Interviewer: How does an antibody grip a helical surface where exposed aromatic rings lie close to charged and polar side chains? The target is a four-helix bundle protein from a Flavobacteriales bacterium, and the binder is an Fv, numbered sequentially along each chain.

Target: MAITRFEYSIAWQKSMDMAVAVTDAVDNCKRFCFVDQVYRASVSVPSNIAEGFERPTKPDRLKYLVIAKGSCNETRSLLIFGKRKRLINAEQFEQLHGMVQESGKLIHAVMNSPYV

Starting antibody: VH: EVQLQESGPSLVKPSQTLSLTCSVTGDSVTGQNWSWIRKFPGNKLEYMGYILIFGGTLYHPSLKSRISITRDTSKNQHYLQLSSVTTEDTATYYCANYSGEYWGEGTLVTVSA VL: DIVLTQSPATLSVTPGDSVSLSCRASQSVGFNLHWYQQKSHESPRLLIKYARMRESGIPSRFSGSGSGTDFTLSINSVETEDFGMYFCQQDKSEIPTFGGGTKLEIK

The two are predicted to dock like this:
């Protein structure tokens, strides 16, 4: 892939879809602290991708992508917690975890692109 | 809430440029990746291309020399131009968001002499 | 260049039957496989995204399964409004591609 704008846009798009799916899965959960952390971590992923895109320098863009990847890892950890606490079921976990992993791979690809 | 409406001519002559408009309501034309998709006679769907939230474009390789997708933020519209059309470009043309949640009604464009 | 092959091309059923529609990708698309319904004279309607996630407003009789290269759309107890065309679409590649479709028709 030669176009950094494509990779950025797809990473943003897929992470947004992930954030929506993750938050939908916990919308009826009454564990306020868990839900709050899930929302913050998952939404932070596409938010930081978008923030990085608007930065004029490569170091700034990479800084925000690092934050986005960290939020991906946090979302993954929260999903594992949610599964172990039976707040999300095994089928939901398989799908959501796969989406979070793909989002992380896409962010990683953008970070390592020579065109970032 | 998001609504899309295609507009443009229903008949275009060979070798001319097909020009279509997608009017967006309920969202900003800079708020999503927006796509053009066409359905040929015989129910074959082709993803023609899309315009990215930040303004870059991606086009189907077979169309790359003839296609242009643009947008106008003041009118909240995005546009398809397909040059040098032939009868093989006869299709129903749709605008949609990239994820496919919202589609226009579609507009049949016939290319004939 | 990812080719999606849908089978069967046509599926004739009676309302109440349960059916499965197949989509096979020429190379892995992971979960990047989506299902659409298109009835005569209507725009495509997103049913399932990311192989398994039913879109808001889609009846629970629709479900998706699979990952990688082999995907299935299942309709449990087909209703009269379900007849029409079904397409799979992948967006793993830069330009998404559609399958050739399966026509679901009344027997």
């Amino acid at each position: 892939m030669a176009i950094t704008r494509f990779e950025y846009s797809i990473a943003w798009q897929k992470s947004m879809d992930m954030a929506v799916a993750v938050t939908d899965a916990v919308d009826n959960c009454k564990r306020f602290c868990f839900v709050d952390q899930v929302y913050r971590a998952s939404v932070s992923v596409p938010s930081n991708i978008a923030e990085g895109f608007e930065r004029p320098t490569k170091p700034d863009r990479l800084k925000y992508l690092v934050i986005a990847k960290g939020s991906c890892n946090e979302t993954r950890s929260l999903l594992i917690f949610g599964k172990r606490k039976r707040l999300i079921n095994a089928e939901q976990f398989e799908q959501l975890h796969g989406m979070v992993q793909e989002s992380g791979k896409l962010i990683h690809a953008v970070m390592n692109s020579p065109y970032v | 809430e998001v609504q899309l409406q295609e507009s443009g001519p229903s008949l275009v002559k060979p070798s001319q440029t097909l020009s279509l408009t997608c009017s967006v309501t309920g969202d900003s034309v800079t708020g999503q990746n927006w796509s053009w998709i066409r359905k040929f006679p015989g129910n074959k769907l082709e993803y023609m291309g899309y315009i990215l939230i930040f303004g870059g474009t991606l086009y189907h390789p077979s169309l790359k020399s003839r296609i242009s997708i643009t947008r106008d933020t003041s009118k909240n519209q995005h546009y398809l131009q397909l040059s040098s059309v032939t009868t093989e470009d006869t299709a129903t043309y749709y605008c949609a968001n990239y994820s496919g949640e919202y589609w226009g009604e579609g507009t049949l464009v016939t290319v004939s002499a | 260049d990812i080719v999606l092959t849908q089978s069967p091309a046509t599926l004739s059923v009676t309302p109440g039957d349960s059916v499965s529609l197949s989509c096979r990708a020429s190379q892995s698309v992971g979960f990047n496989l989506h299902w659409y319904q298109q009835k005569s004279h209507e725009s495509p309607r997103l049913l399932i995204k990311y192989a398994r996630m039913r879109e808001s407003g889609i009846p629970s009789r629709f479900s998706g399964s699979g990952s990688g290269t082999d995907f299935t759309l299942s309709i449990n107890s087909v209703e009269t409004e379900d007849f029409g065309m079904y397409f799979c679409q992948q967006d793993k590649s830069e330009i998404p591609t559609f399958g050739g479709g399966t026509k679901l028709e009344i027997k």

Designer: It has to cover the rings while offering partners to the polar groups. In the starting model, the heavy chain meets target F6, S9, W12, Q13 and F53, while the light chain reaches K14, D17 and a neighbouring helix. All structures and binding effects here are computed, not measured, and may be mistaken.

Interviewer: Each step alters the parent, meaning the best design so far. What does light N32E do?

Designer: It is expected to hurt badly. In CDR-L1, N32 hydrogen-bonds to target K14 and E102, and the variant has no reliable pose. An amide can serve both charges, whereas glutamate probably repels E102.

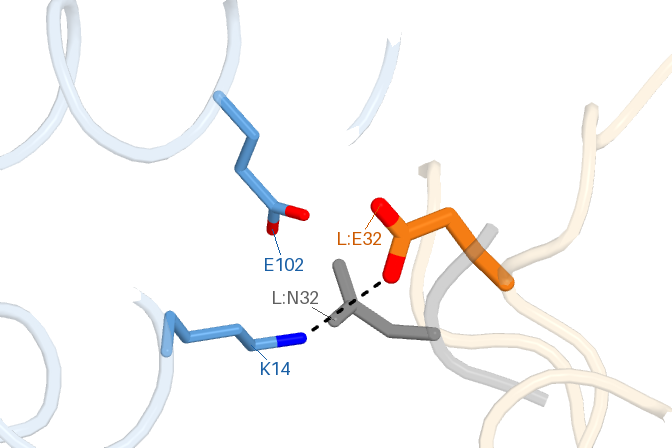
Light N32E beside target K14 and E102, with the old side chain gray, the new one orange and target residues blue. In every panel, a dashed line is a polar contact in that particular model; the text follows the consensus of the predictions, so the two can differ.

Interviewer: What about heavy Y50W/Y98L?

Designer: The pair comes out ahead in the prediction and becomes the parent. In CDR-H2, Y50 only grazes target F6 and I10, while the larger W50 packs against F6. In CDR-H3, L98 gives up the tyrosine's contact with Q13 and just brushes I10. Heavy I53 gains packing on S9, but hydrogen bonds from heavy N33 to S9 and heavy S99 to Q13 disappear. Better coverage of F6 may outweigh those losses.

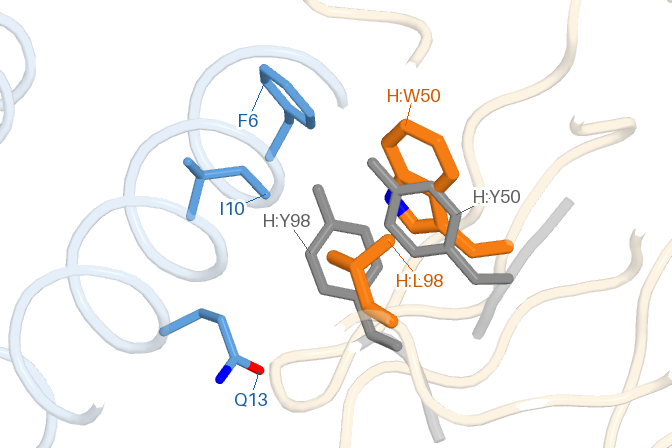
Heavy Y50W/Y98L with target F6, I10 and Q13.

Interviewer: And heavy S99V with light F31I/Y50R/K92R?

Designer: That is predicted to bind far worse, with no dependable placement. In the parent, heavy S99 skims target Q13, light F31 rests on E94, Q95 and G98, and light K92 pairs with E102. Light Y50, in CDR-L2, lies against K14, D17 and M99, hydrogen-bonding to D17 and the Q95 backbone. Arginine there might clash electrostatically with K14, but the swaps cannot be separated.

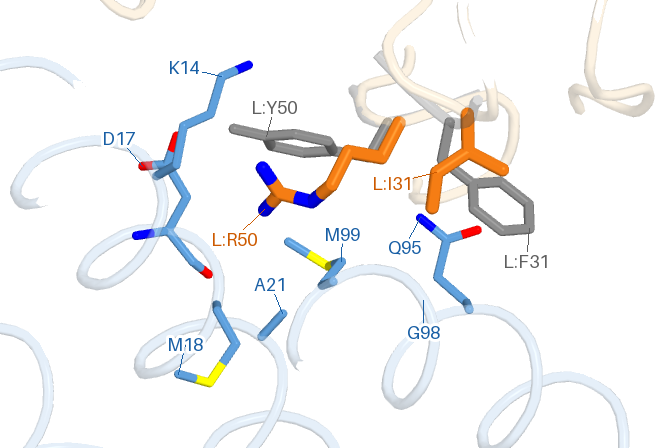
Light F31I/Y50R laid onto the parent's pose, near target K14, D17, Q95, G98 and M99.

Interviewer: Suppose the only swap is light F31E?

Designer: It is expected to reduce affinity sharply, and the model cannot settle on a pose. Target G98 has no side chain, leaving a flat spot that a ring can cover. Glutamate likely forfeits that packing and brings negative charge close to target E94.

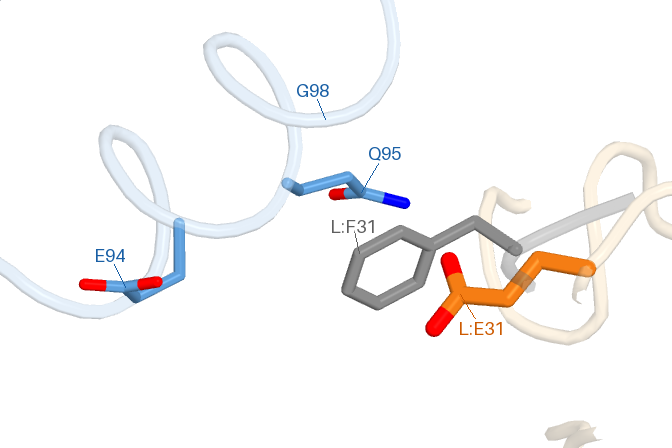
Light F31E beside target E94, Q95 and G98.

Interviewer: How does heavy F54L/L58N with light N32T/E94Y fare?

Designer: It comes out far behind in the prediction, without a credible pose. Heavy F54, in CDR-H2, nestles among target Y8, S9, W12, A50 and F53. Heavy L58 and light E94 both lean on F6, and light N32 hydrogen-bonds to K14. So much changes that no single swap can take the blame.

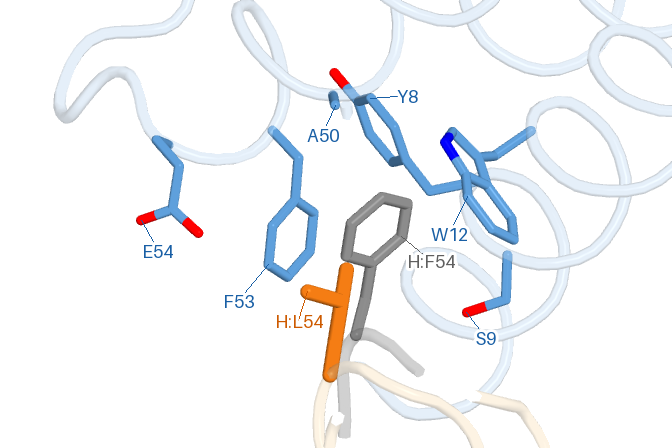
Heavy F54L laid onto the parent's pose, among target Y8, S9, W12, A50 and F53.

Interviewer: What happens with heavy L98Y?

Designer: It is predicted to be helpful, and it carries forward. Where leucine hardly reaches target I10, the restored tyrosine packs against I10 and Q13, and heavy S99 regains its hydrogen bond to Q13. The longer ring seems to span this stretch better. The parent now differs from the start only by heavy Y50W, so the earlier gain belongs to that swap.

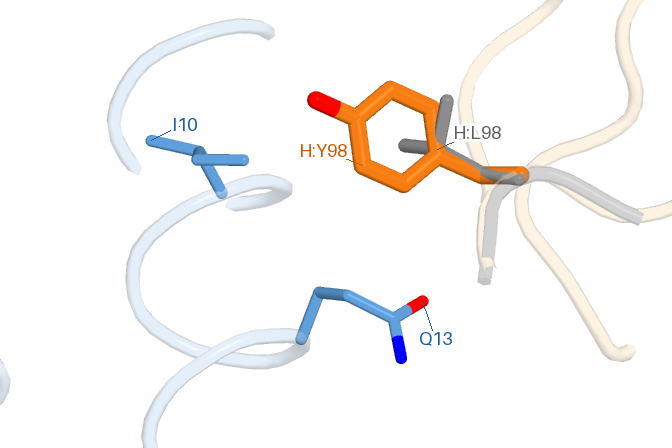
Heavy L98Y with target I10 and Q13.

Interviewer: And heavy F54L by itself?

Designer: It is predicted to be very harmful. Leucine keeps contact with target F53 but lets go of Y8, S9, W12 and A50, and light F31 also loses its packing on target E94. Being hydrophobic is apparently insufficient here: this aromatic-lined hollow seems to suit the reach and flatness of phenylalanine.

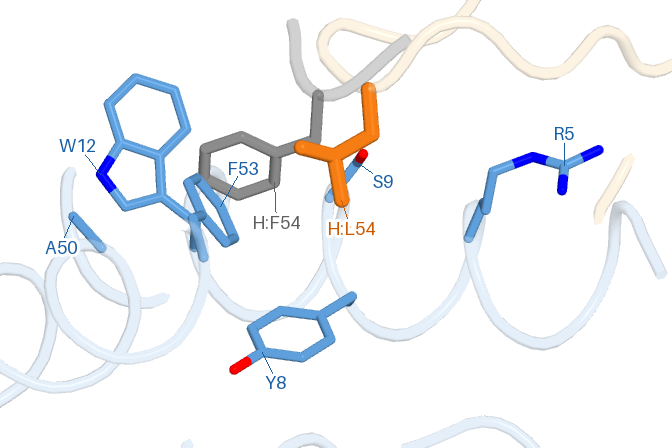
Heavy F54L amid target Y8, S9, W12, A50 and F53.

Interviewer: Where does heavy Y98D with light Y50F land?

Designer: Far behind in the prediction, with no trustworthy pose. Aspartate removes the ring that covers target I10 and Q13. Phenylalanine keeps a ring at light 50 but lacks the hydroxyl for hydrogen bonds to target K14 and D17. Either loss could matter.

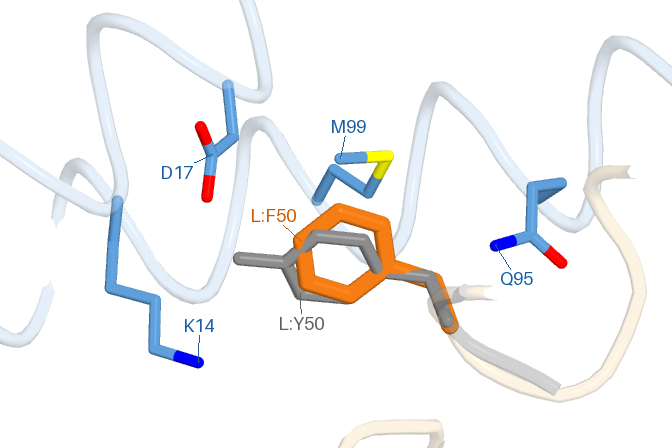
Light Y50F laid onto the parent's pose, by target K14, D17, Q95 and M99.

Interviewer: What of heavy I53L with light E94Y?

Designer: Together they are expected to hurt severely, and the binding geometry becomes uncertain. Heavy I53 sits against target S9 and W12, and light E94, in CDR-L3, against F6. Leucine only moves a branch, while tyrosine adds bulk and removes a charge, but the old contacts do not reveal the cause.

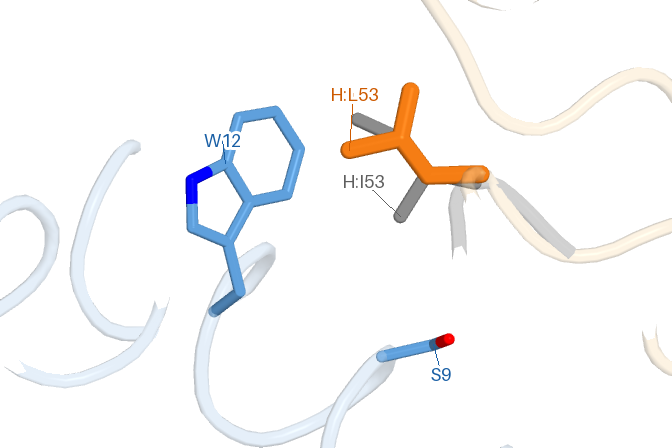
Heavy I53L laid onto the parent's pose, beside target S9 and W12.

Interviewer: How about heavy L52K/F54V/G56S/L58P?

Designer: That variant is predicted to bind much worse and finds no convincing pose. These swaps remodel CDR-H2, where L52 covers target F6 and S9, F54 fills its hollow, G56 grazes R5 and L58 touches F6. Charge against a ring, a shortened side chain and tighter backbone restrictions could all contribute.

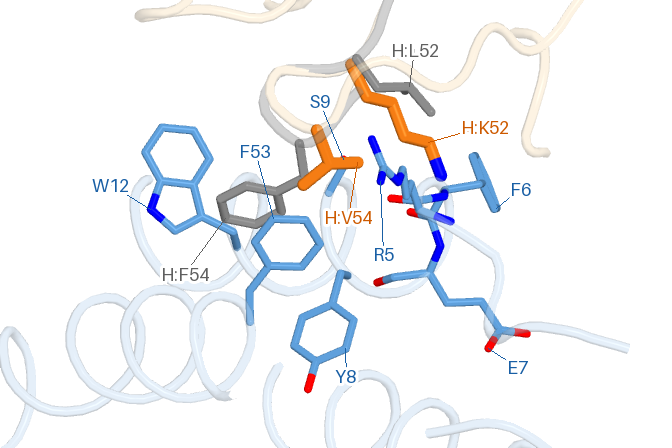
Heavy L52K/F54V laid onto the parent's pose, near target R5, F6, S9, W12 and F53.

Interviewer: What comes of heavy F54W with light H34Y?

Designer: Affinity is expected to fall steeply. Tryptophan touches the same target residues as phenylalanine: Y8, S9, W12, A50 and F53. Light H34 scarcely meets target K14, whereas Y34 hydrogen-bonds to it, and light Y50 loses its own bond to that lysine. The contacts do not explain so large a drop, though crowding at either site is possible.

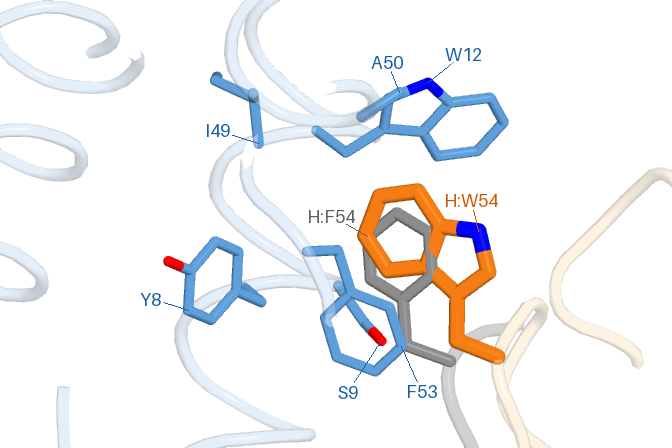
Heavy F54W among target Y8, S9, W12, A50 and F53.

Interviewer: And heavy S99K?

Designer: It is predicted to be strongly harmful, leaving no reliable pose. The small serine hydrogen-bonds to target Q13. Lysine might seem a match for nearby target D17, but its long chain probably cannot fit where serine does.

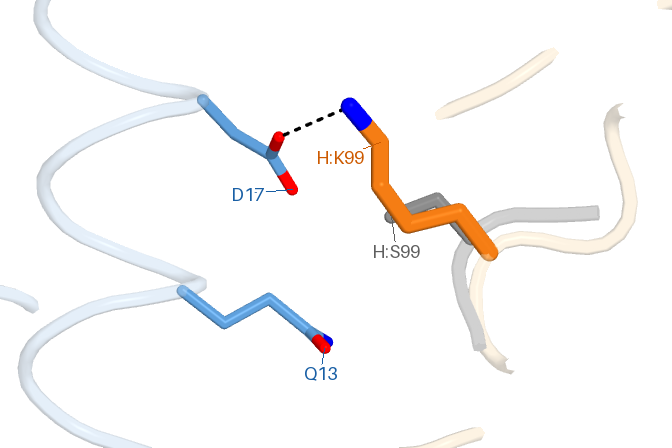
Heavy S99K near target Q13 and D17.

Interviewer: What does light D91S change?

Designer: It comes out far behind in the prediction, and the complex loses its defined arrangement. D91, in CDR-L3, forms a salt bridge with target K14. Serine is shorter and neutral, so it presumably leaves that lysine enclosed by the antibody with its charge poorly balanced.

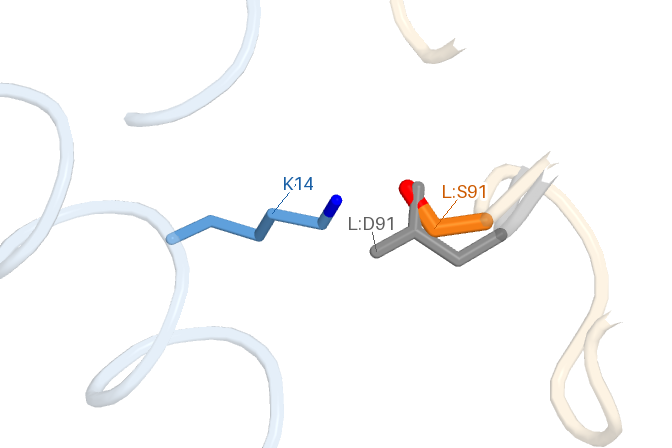
Light D91S laid onto the parent's pose, next to target K14.

Interviewer: How does heavy W50Y/L52F with light R52G/P96G compare?

Designer: It is expected to enhance affinity and becomes the parent. Heavy 50 loses its packing on target F6, but heavy F52 keeps the leucine's contacts with F6 and S9 and adds I10. Light G52 gives up the arginine's salt bridge to target E94 and now only brushes Q95. Light 96 makes no consistent target contact before or after. The new ring may take over the job of covering F6, although no swap is tested separately.

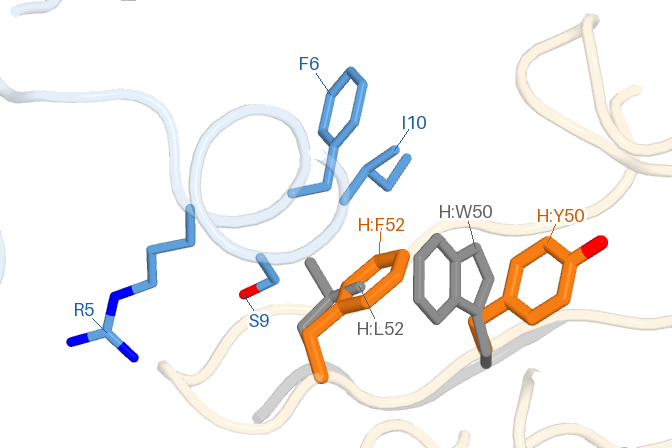
Heavy W50Y/L52F with target R5, F6, S9 and I10.

Interviewer: What about heavy F54L/G55A with light F31G/Y50L?

Designer: These are expected to hurt greatly, and no firm pose emerges. They remove the rings of heavy F54 from its hollow, light F31 from target G98, and light Y50 from K14, D17 and M99. They also add a methyl at heavy 55, close to target R5 and S9. F54L is already costly alone in an earlier parent, so the others' share is unclear.

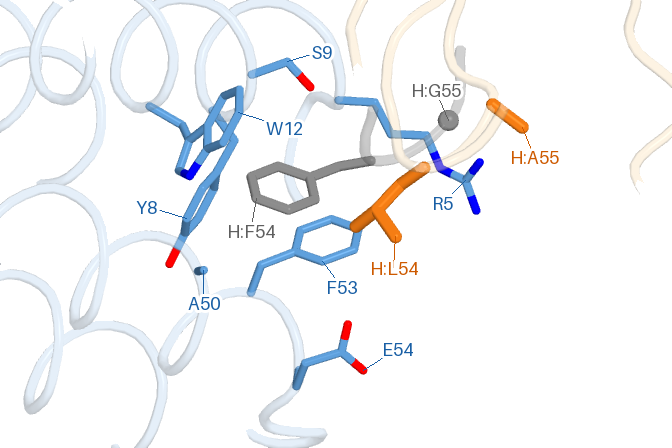
Heavy F54L/G55A laid onto the parent's pose, near target R5, Y8, S9, W12 and F53.

Interviewer: And heavy F54T with light H34Q/G52N/D91E?

Designer: The combination is predicted to bind far worse, with its placement unresolved. Threonine is probably too small for the hollow where heavy F54 packs and makes a backbone hydrogen bond to target S9. Light D91E keeps the charge but lengthens the partner of target K14. Light H34 and G52 only graze K14 and Q95, respectively. The individual effects are unknown.

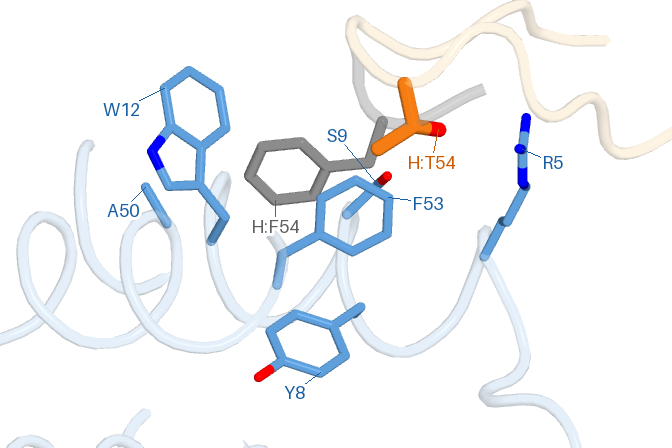
Heavy F54T laid onto the parent's pose, among target Y8, S9, W12, A50 and F53.

Interviewer: What is the result of heavy F54I with light Y50F?

Designer: It is expected to reduce affinity greatly, again without a dependable pose. Isoleucine takes the ring away from target Y8, W12 and F53, and phenylalanine drops the hydroxyl that bonds to K14 and D17. Both swaps look mild, yet each plausibly removes the feature its site uses.

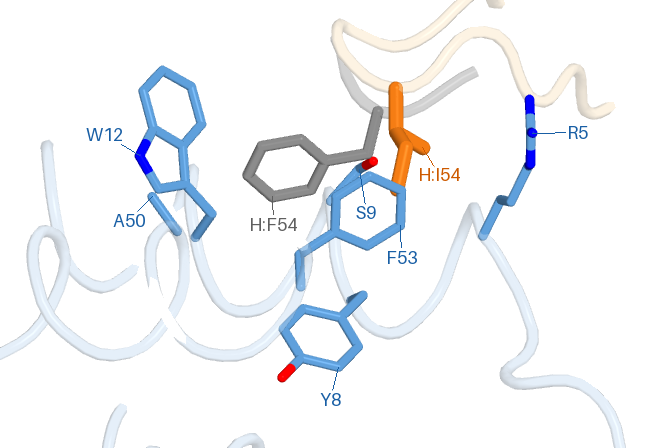
Heavy F54I laid onto the parent's pose, among target Y8, S9, W12, A50 and F53.

Interviewer: And heavy I53L alone?

Designer: It is predicted to be harmless but no improvement, so the parent stays. Leucine packs against target S9 and W12 just as isoleucine does, suggesting that either branching pattern fits. That casts suspicion on light E94Y in the earlier pairing, although the parent has since changed.

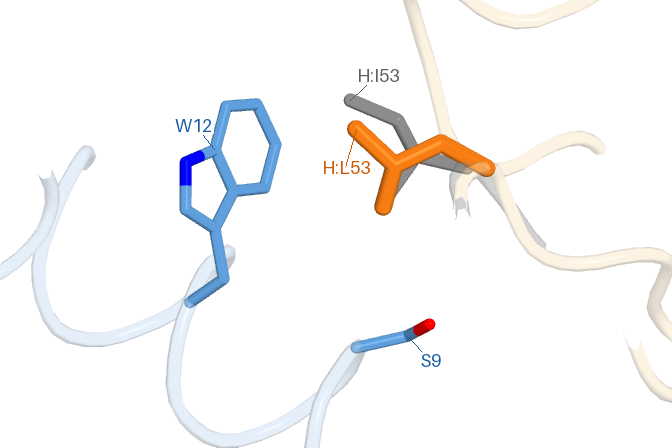
Heavy I53L beside target S9 and W12.

Interviewer: Which design is best overall?

Designer: The one that differs from the start by heavy L52F and light R52G/P96G. It is predicted to bind far better than the starting antibody, with a confidently modelled interface.

Final antibody: VH: EVQLQESGPSLVKPSQTLSLTCSVTGDSVTGQNWSWIRKFPGNKLEYMGYIFIFGGTLYHPSLKSRISITRDTSKNQHYLQLSSVTTEDTATYYCANYSGEYWGEGTLVTVSA VL: DIVLTQSPATLSVTPGDSVSLSCRASQSVGFNLHWYQQKSHESPRLLIKYAGMRESGIPSRFSGSGSGTDFTLSINSVETEDFGMYFCQQDKSEIGTFGGGTKLEIK

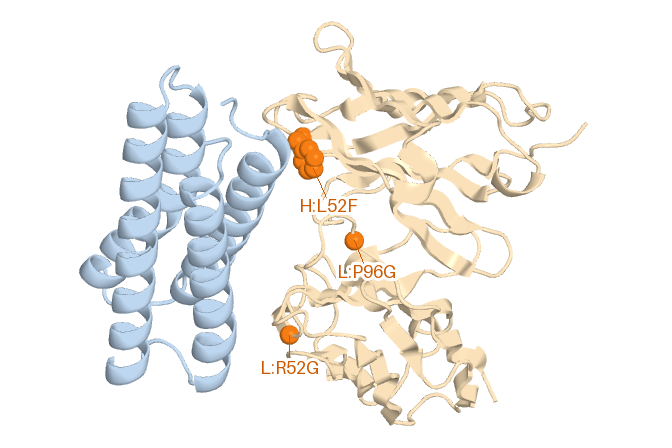
The final complex, with the target pale blue, the antibody pale orange and side chains that differ from the start as orange spheres.

Interviewer: So what does this target want from a binder?

Designer: The predictions favor aromatic packing alongside closely matched polar partners. On the heavy chain, that means phenylalanine at 54 among target Y8, W12 and F53, and isoleucine or leucine at 53. Target F6 appears best covered with an added ring, from W50 or F52, alongside L58. Heavy Y98 and a small S99 attend to target Q13.

On the light chain, they favor surrounding target K14 with the acidic D91, the neutral N32 and the hydroxyl of Y50, which also bonds to D17. F31 covers target G98, M53 packs on A21, Q95 and M99, and K92 pairs with E102, while the salt bridge from light R52 looks dispensable. The predictions argue against acids at light 31 or 32, lysine at heavy 99, removing the charge at light 91, and trading the heavy F54 ring for an aliphatic side chain.